The target is a tetratricopeptide repeat protein from Sphingobacteriaceae, or possibly one domain of it. The site is a largely helical surface with an adjoining loop, and the binder is a 66-residue minibinder.

Target sequence: MRITLLLIFLITTAFSKDEDLPSIRKQYYEAVNNADAAHRFYDMIAAQKSEDPVILAYFGSAQALKARYSWNPYNKMAYLKRGISTLATAVSKSPDNLEIRFLRFSLEHYVPSFLGFSRDLDPDRRKIVELIEKKQFGSMDKDLLKNMVKFMEESKRCTPKELETMRNAMK

Starting binder: DDANEAGGNSPETKELVRQAYLKIRARVAKRLAKKGITDPAVINAEAKKSFKRVMRNLPDEPGDDD

Predicted complex (target, then binder):
Amino acid sequence: MRITLLLIFLITTAFSKDEDLPSIRKQYYEAVNNADAAHRFYDMIAAQKSEDPVILAYFGSAQALKARYSWNPYNKMAYLKRGISTLATAVSKSPDNLEIRFLRFSLEHYVPSFLGFSRDLDPDRRKIVELIEKKQFGSMDKDLLKNMVKFMEESKRCTPKELETMRNAMK
Amino acid sequence: DDANEAGGNSPETKELVRQAYLKIRARVAKRLAKKGITDPAVINAEAKKSFKRVMRNLPDEPGDDD
Repeated sequence: MRITLLLIFLITTAFSKDEDLPSIRKQYYEAVNNADAAHRFYDMIAAQKSEDPVILAYFGSAQALKARYSWNPYNKMAYLKRGISTLATAVSKSPDNLEIRFLRFSLEHYVPSFLGFSRDLDPDRRKIVELIEKKQFGSMDKDLLKNMVKFMEESKRCTPKELETMRNAMK
Repeated sequence: DDANEAGGNSPETKELVRQAYLKIRARVAKRLAKKGITDPAVINAEAKKSFKRVMRNLPDEPGDDD
């Protein structure tokens, strides 16, 4: 009786629990730095089959990481195209979500513009600055916001006024 | 499964890669023309090298080529 209940409980817990957003953020950060972590992250987030726009955006980012570690140029382009398409869907579902806009901006930043995968770079940058100015952070905490602003500064894509706006909003 | 790798062998993906090569070749041809080099064989050799470099690095470096 007790052993059977423990097995049922463990199985139910394993299948019923999706990764929460803080865990997804941590796993994404590890995936950016390591190919094996990128494959595991892709498998985990693809298996969720989530309709949540933020989680969908992390799936798009995971597809872009698969492109990074593909050495076949056809598979690279296929994964990159799918990643951009998934991110576009996530933005369409939640256009004023700061985290989603940042995930697409960060990918667009790392792709040559002539390939056509970064057409929304400037609109995304402007939306990020707008959302930060309005303090529309969604579920992002101060540490995540600080790292995002640091990325925006280091990208060298923002104007001095845009950087000042973001810094002032973070006070 | 390779079919789940976003259809790398699909006609749409093959066209996407072909267009990437053509864009890279056009950029190489323009750069070499500024140096007075218009020989198609030289342009093609440089375009092939540039295409391999771009694909190897994608998406891995800031893409601010204008």

The binder's helices meet the target around Tyr74, Met77 and Phe114, while its tail runs past target Arg68 and Tyr110. All structures and binding outcomes here come from prediction, not measurement. Each mutant is compared with the parent sequence, meaning the best design so far.

The first mutant is p.Lys23Val. Binder Lys23, in the second helix, lies against target Phe114 and hydrogen-bonds to its backbone. If the binder takes on this edit, its predicted engagement is enhanced, and the mutant becomes the parent sequence. Valine keeps the Phe114 contact without the hydrogen bond, while binder Asp64 gains hydrogen bonds to target Ser113. A nonpolar side chain is reasonable beside an aromatic ring, but these contacts do not establish the cause.

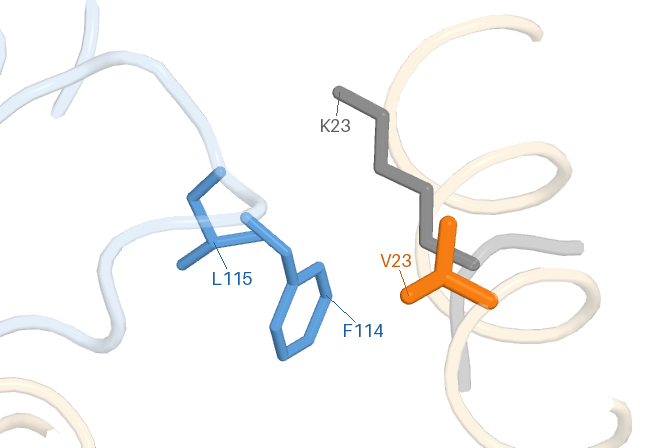
Edit p.Lys23Val beside target Phe114 and Leu115, with the old side chain gray, the new one orange and target residues blue. Dashes in these pictures mark polar contacts in a single prediction; the text goes by what most predictions agree on, which may be fewer bonds.

Next, p.Pro62Gly + p.Asp65Pro alters the tail, where Pro62 rests on target His109 and Tyr110 and Asp65 forms a salt bridge with target Arg157. With both installed, the binder is predicted to be inferior. Neither replacement keeps a lasting contact, and binder Leu58 leaves target Leu80, Val111 and Leu115. New backbone hydrogen bonds form elsewhere, but apparently do not compensate. Glycine may loosen the tail, though either edit could be responsible.

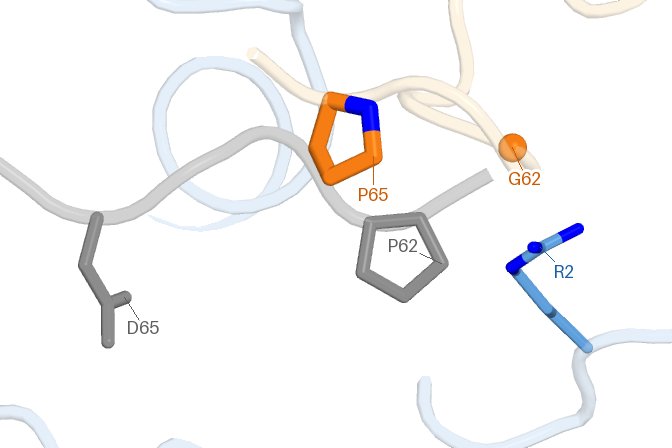
Edits p.Pro62Gly + p.Asp65Pro, with the old binder overlaid on the new pose and target Arg2 drawn.

In p.Glu61Tyr + p.Pro62Leu, the same proline changes along with Glu61, which only grazes target His109, Tyr110 and Val111. With this pair, the modelled binder holds the target less firmly. Tyr61 reaches target Pro112 and makes a backbone hydrogen bond with Tyr110, but Leu62 finds no stable partner. Both mutants lacking Pro62 fare worse, suggesting that its rigid ring seats the tail, although neither isolates it.

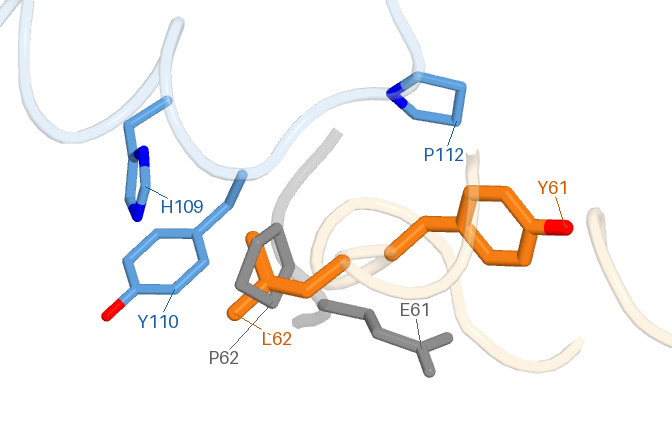
Edits p.Glu61Tyr + p.Pro62Leu with target His109, Tyr110 and Pro112.

The edit p.Asp60Gln replaces a tail residue that sits against target Arg68 and forms a salt bridge with it. Predicted binding holds, and the parent sequence stays. Gln60 merely brushes target Arg68 and Tyr110, so the charge pair seems dispensable.

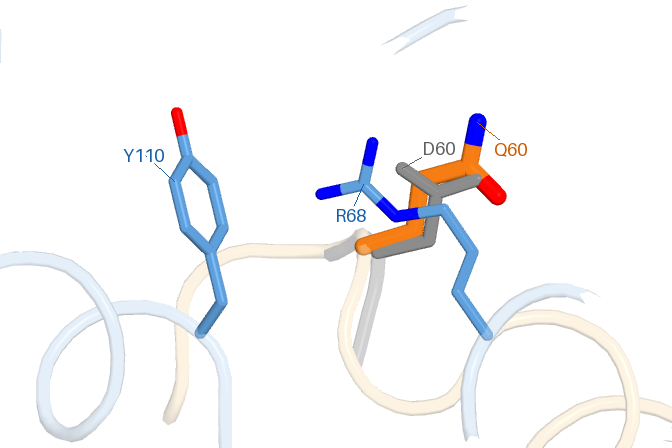
Edit p.Asp60Gln with target Arg68 and Tyr110.

One position earlier, p.Pro59Leu changes a proline nestled among target Ala67, Arg68, Leu80, Leu107 and Tyr110. Engagement is expected to be enhanced, and the edit joins Val23 in the parent sequence. Leu59 retains these neighbors except Leu107. Binder Ala6 gains a backbone hydrogen bond to target Arg82, while binder Leu58 loses its own to target Lys76. A flexible aliphatic chain may fit this largely nonpolar pocket better, though the contacts show no obvious net gain.

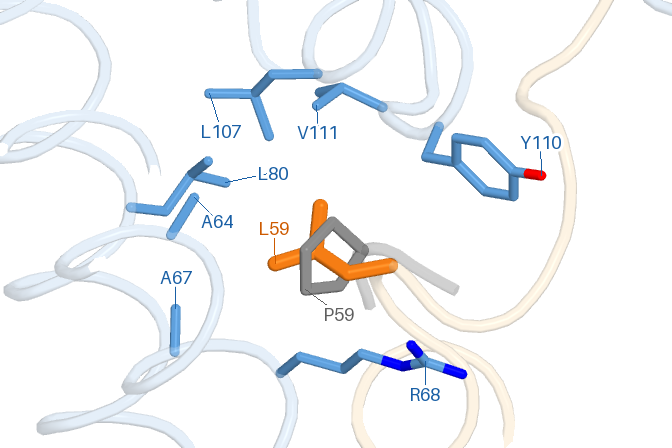
Edit p.Pro59Leu among target Ala64, Ala67, Arg68, Leu80, Leu107, Tyr110 and Val111.

The mutant p.Val23Ala shortens the side chain facing target Phe114. With it installed, the binder is predicted to be equivalent, and valine stays. Ala23 hardly reaches the ring, but binder Val54 now meets it, perhaps making up the difference.

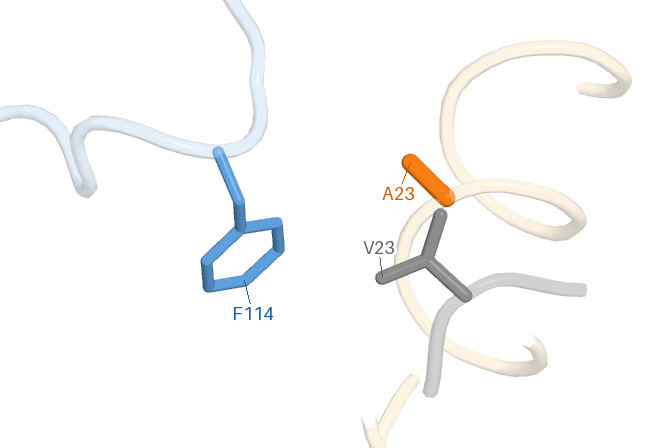
Edit p.Val23Ala beside target Phe114.

In p.Gly8Ala + p.Asp66Glu, the glycine after the first helix skims target Tyr74, Asn75 and Ala78, and the terminal aspartate hydrogen-bonds to target Ser113. The modelled mutant holds on just as firmly and is not kept. Ala8 settles against target Asn75, Glu66 loses the hydrogen bond, and binder Asp2 replaces Glu5 in a salt bridge to target Lys66. These exchanges may offset one another.

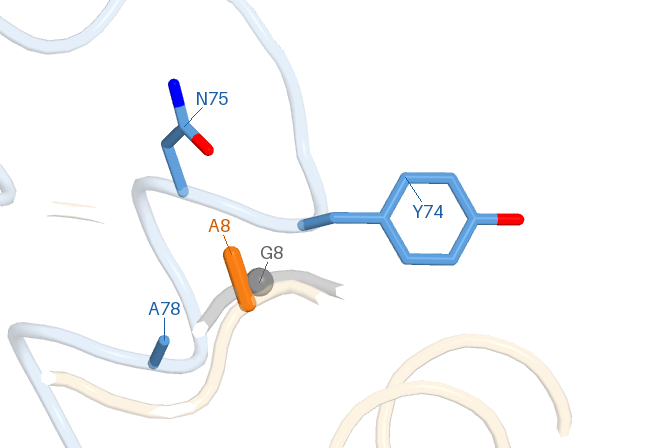
Edit p.Gly8Ala with target Tyr74, Asn75 and Ala78.

The edit p.Ala3Lys falls in the first helix, where the Ala3 backbone hydrogen-bonds to target Asn75. Computed binding is essentially unchanged. Lys3 makes no persistent contact, which suggests that the bond contributes little.

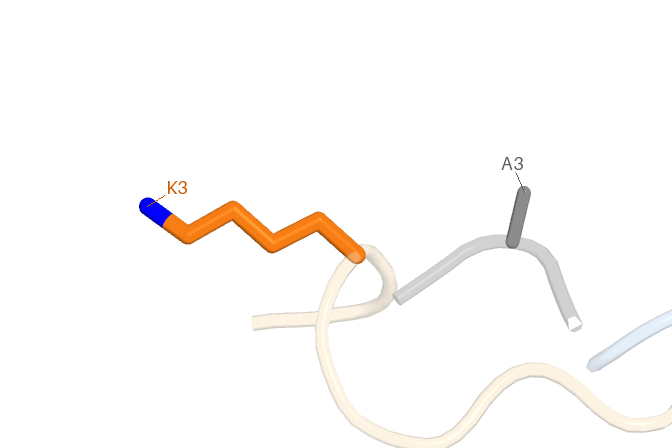
Edit p.Ala3Lys, with the old binder overlaid on the new pose and no target residue near enough to draw.

The pair p.Ile24Leu + p.Glu61Met changes a second-helix residue lying on target Phe114 and a tail residue at the fringe of target Tyr110. If the binder takes on both, its predicted engagement is impaired. The replacements touch much the same partners, but binder Gly63 loses a backbone hydrogen bond to target Arg157, and binder Leu58 trades target Pro112 for Leu80 and Val111. The contacts neither explain the decline clearly nor single out an edit.

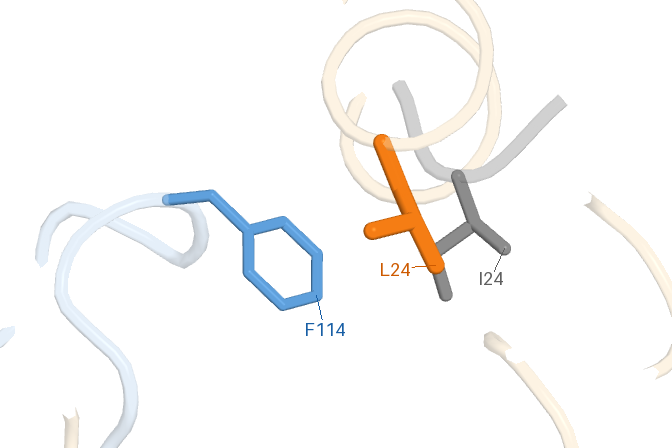
Edit p.Ile24Leu beside target Phe114.

With p.Asp64Ser, the tail gives up an aspartate that hydrogen-bonds to both the side chain and backbone of target Ser113. The result is predicted to be an equivalent binder. Ser64 keeps a backbone-to-backbone bond with Ser113, so the carboxylate appears unnecessary.

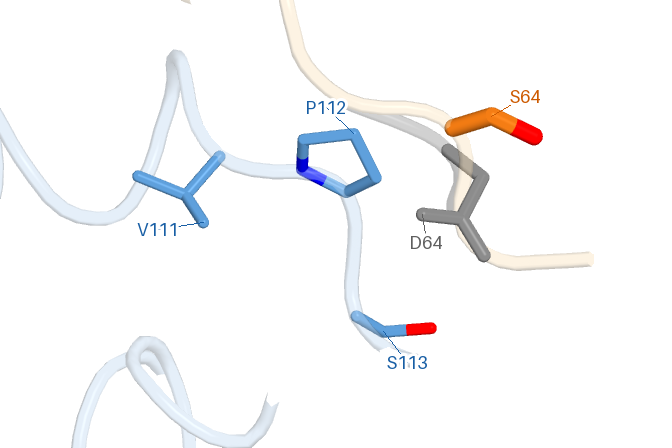
Edit p.Asp64Ser with target Val111, Pro112 and Ser113.

In the first helix, p.Asp2Asn + p.Glu5Asp alters Asp2, whose backbone bonds to target Asn75, and Glu5, which pairs with target Lys66 and hydrogen-bonds to target Tyr79. The binder is expected to hold on about as firmly. Both new residues lose steady contact, again suggesting that this end contributes little.

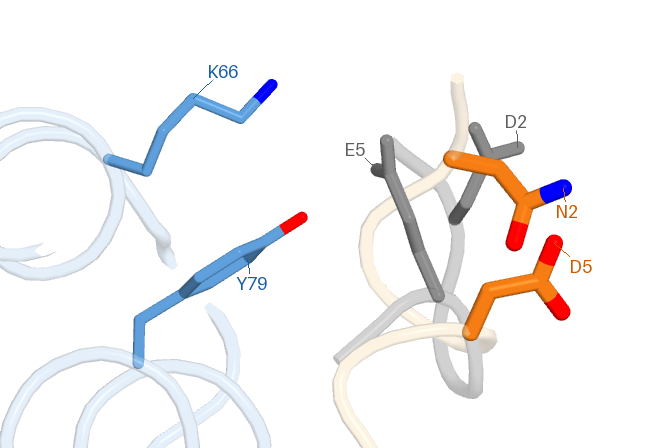
Edits p.Asp2Asn + p.Glu5Asp with target Lys66 and Tyr79.

The mutant p.Val23Lys + p.Asn44Asp restores the original lysine beside target Phe114 and changes a third-helix residue with no regular target partner. Predicted binding holds, and the parent sequence stays. Lys23 lies on Phe114, as does binder Val54, while Asp44 remains out of contact. Valine's earlier advantage may therefore depend on the surrounding sequence, though the second edit clouds the comparison.

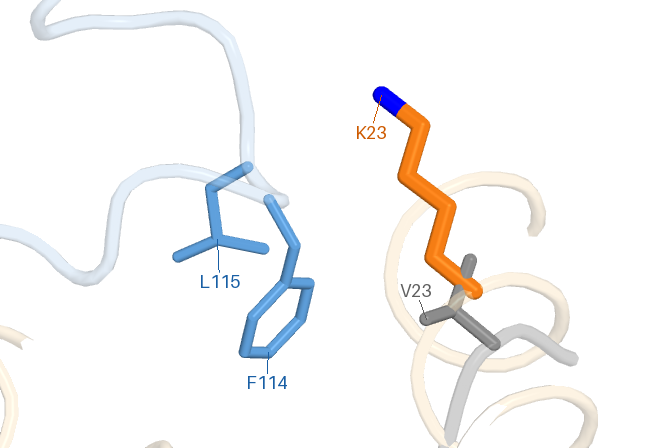
Edit p.Val23Lys beside target Phe114 and Leu115.

The edit p.Asp65Ala removes a tail carboxylate that, in the current parent sequence, only grazes target Arg157. Engagement will likely be preserved, according to the prediction. Ala65 is just as marginal. This hints that losing the charge was not the main trouble in p.Pro62Gly + p.Asp65Pro.

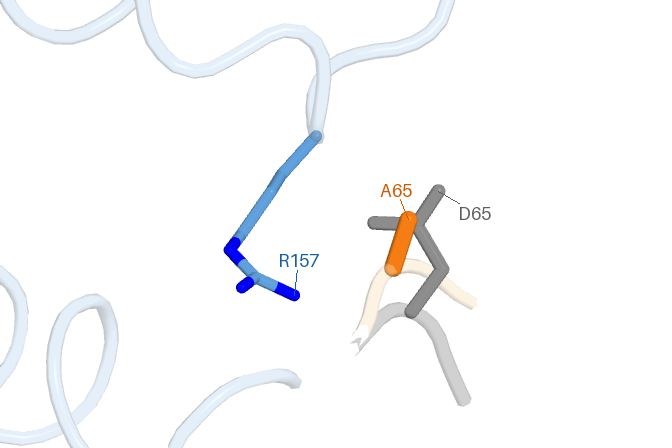
Edit p.Asp65Ala beside target Arg157.

With p.Ala3His, a ring replaces the alanine whose backbone bonds to target Asn75. The binder is computed to be equivalent. His3 only skims target Asn72 and Asn75, probably too lightly to matter, while binder Ala6 moves against Asn75.

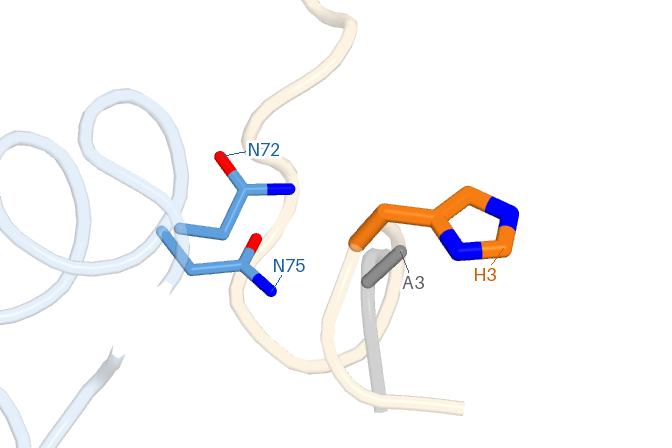
Edit p.Ala3His with target Asn72 and Asn75.

The edit p.Asp64Gln revisits the tail residue hydrogen-bonded to target Ser113. The modelled binder holds the target just as firmly. Gln64 has no lasting contact at all, so the Ser113 bonds look optional, and they become a doubtful explanation for the gain from p.Lys23Val.

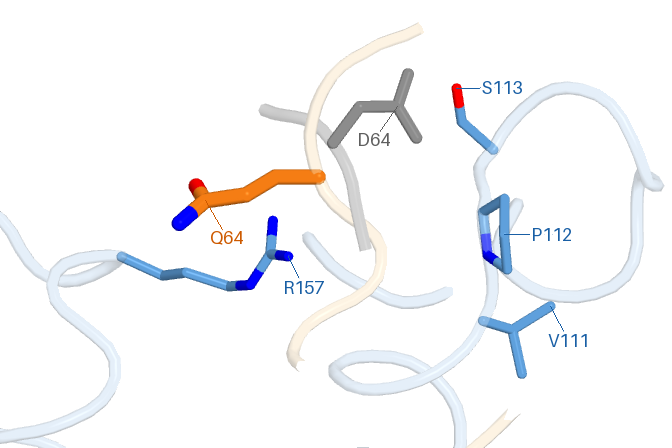
Edit p.Asp64Gln with target Val111, Pro112, Ser113 and Arg157.

In p.Ala3Leu, the position bonded to target Asn75 receives a larger hydrophobic side chain. Predicted binding again holds. Leu3 finds no firm partner, although binder Leu59 gains backbone hydrogen bonds with target Arg68 and Tyr110. Lysine, histidine and leucine all leave alanine unbeaten, so this position appears indifferent to side-chain chemistry.

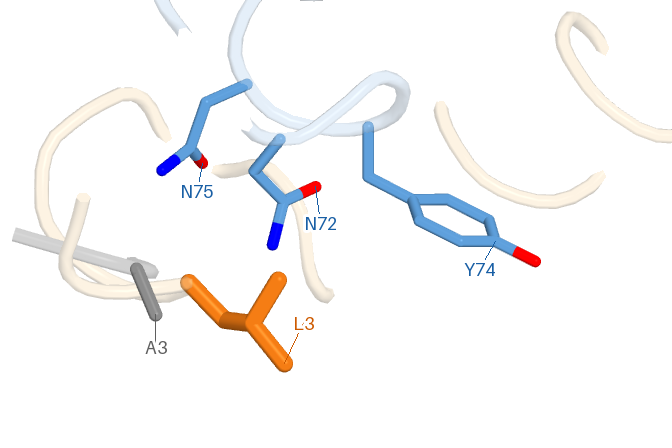
Edit p.Ala3Leu with target Asn72, Tyr74 and Asn75.

The pair p.Gly7Asp + p.Ala20Trp enlarges a loop glycine near target Ala78 and a second-helix alanine that lightly touches target Met77, Phe114 and Leu115. If the binder takes on both, its engagement is expected to be impaired. Asp7 forms a salt bridge with target Arg82, and Trp20 presses into target Met77, Leu80, Leu115 and Phe117, also hydrogen-bonding to the Leu115 backbone. However, binder Leu58 leaves target Pro112 and Leu115, and binder Ala6 loses its bond to Arg82. Tryptophan may crowd a patch that Leu58 already serves, but Asp7 cannot be ruled out.

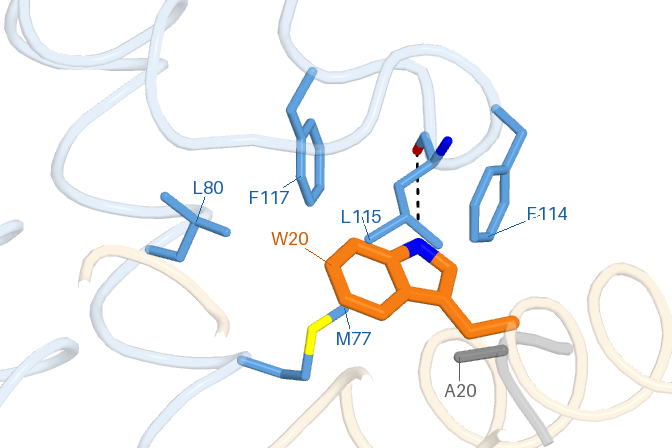
Edit p.Ala20Trp among target Met77, Leu80, Phe114, Leu115 and Phe117.

In p.Thr13Ile + p.Asp60Trp, the second-helix threonine rests on target Tyr74 and Ala78, and the tail aspartate pairs with target Arg68. With both installed, the binder is predicted to be superior and becomes the parent sequence. Ile13 keeps the same neighbors with a fully nonpolar side chain. Trp60 lies along target Arg68 and Tyr69 and hydrogen-bonds to the Arg68 backbone, while binder Leu58 regains its bond to target Lys76. Better hydrophobic burial and an indole beside arginine are both plausible gains, but neither edit is tested alone.

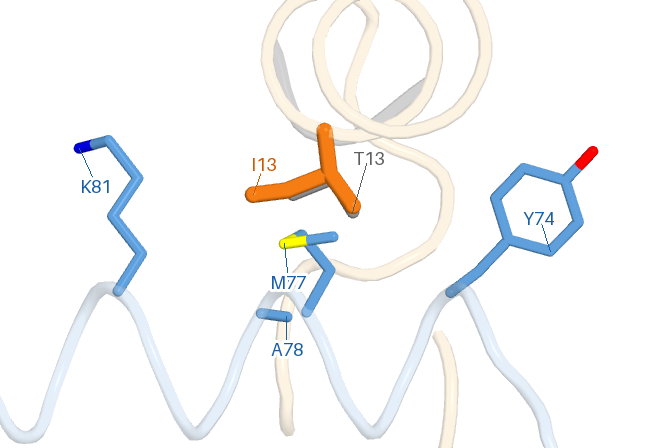
Edit p.Thr13Ile with target Tyr74, Met77, Ala78 and Lys81.

The edit p.Gly7Lys changes the loop glycine at the margin of target Ala78 and Arg82. The modelled binder holds on just as firmly, and glycine stays. Lys7 remains peripheral, probably explaining the tolerance, although binder Ala6 loses its contacts with target Asn75 and Arg82.

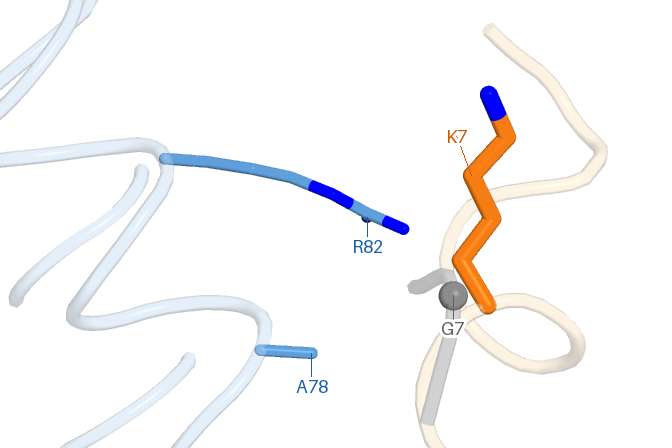
Edit p.Gly7Lys with target Ala78 and Arg82.

The best design overall carries p.Thr13Ile + p.Lys23Val + p.Pro59Leu + p.Asp60Trp. It is predicted to bind far better than the starting binder, with a confidently modelled interface.

Final binder: DDANEAGGNSPEIKELVRQAYLVIRARVAKRLAKKGITDPAVINAEAKKSFKRVMRNLLWEPGDDD

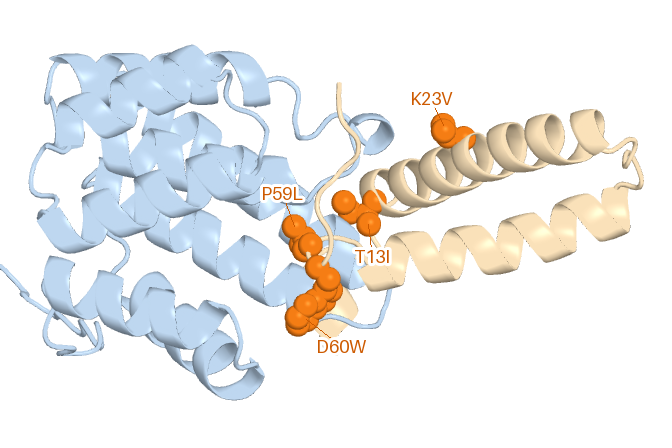
The final complex, with the target pale blue, the binder pale orange and the side chains that differ from the start as orange spheres.

The predictions favor a largely nonpolar helical face. Binder Ile13, Leu16, Val17, Phe51 and Met55 cover target Pro73, Tyr74, Met77, Ala78 and Phe117, while binder Val23, Ile24, Val54 and the side chain of Arg27 surround target Phe114. Many of these are never varied, so their importance is inferred from the structure. In the tail, the predictions favor leucines at binder positions 58 and 59 for the pocket around target Leu80, and proline at 62 against target His109 and Tyr110. Tryptophan at 60, beside target Arg68 and Tyr69, is favored together with isoleucine at 13.

Binder positions 3, 64 and 65 tolerate several of the changes tried, and individual salt bridges seem to count for little. The changes to avoid, each seen only in paired edits, are replacing Pro62, placing tryptophan at 20 with aspartate at 7, and combining leucine at 24 with methionine at 61. Added contacts alone do not ensure better predicted binding here, and the favored designs combine nonpolar packing with a well-seated tail.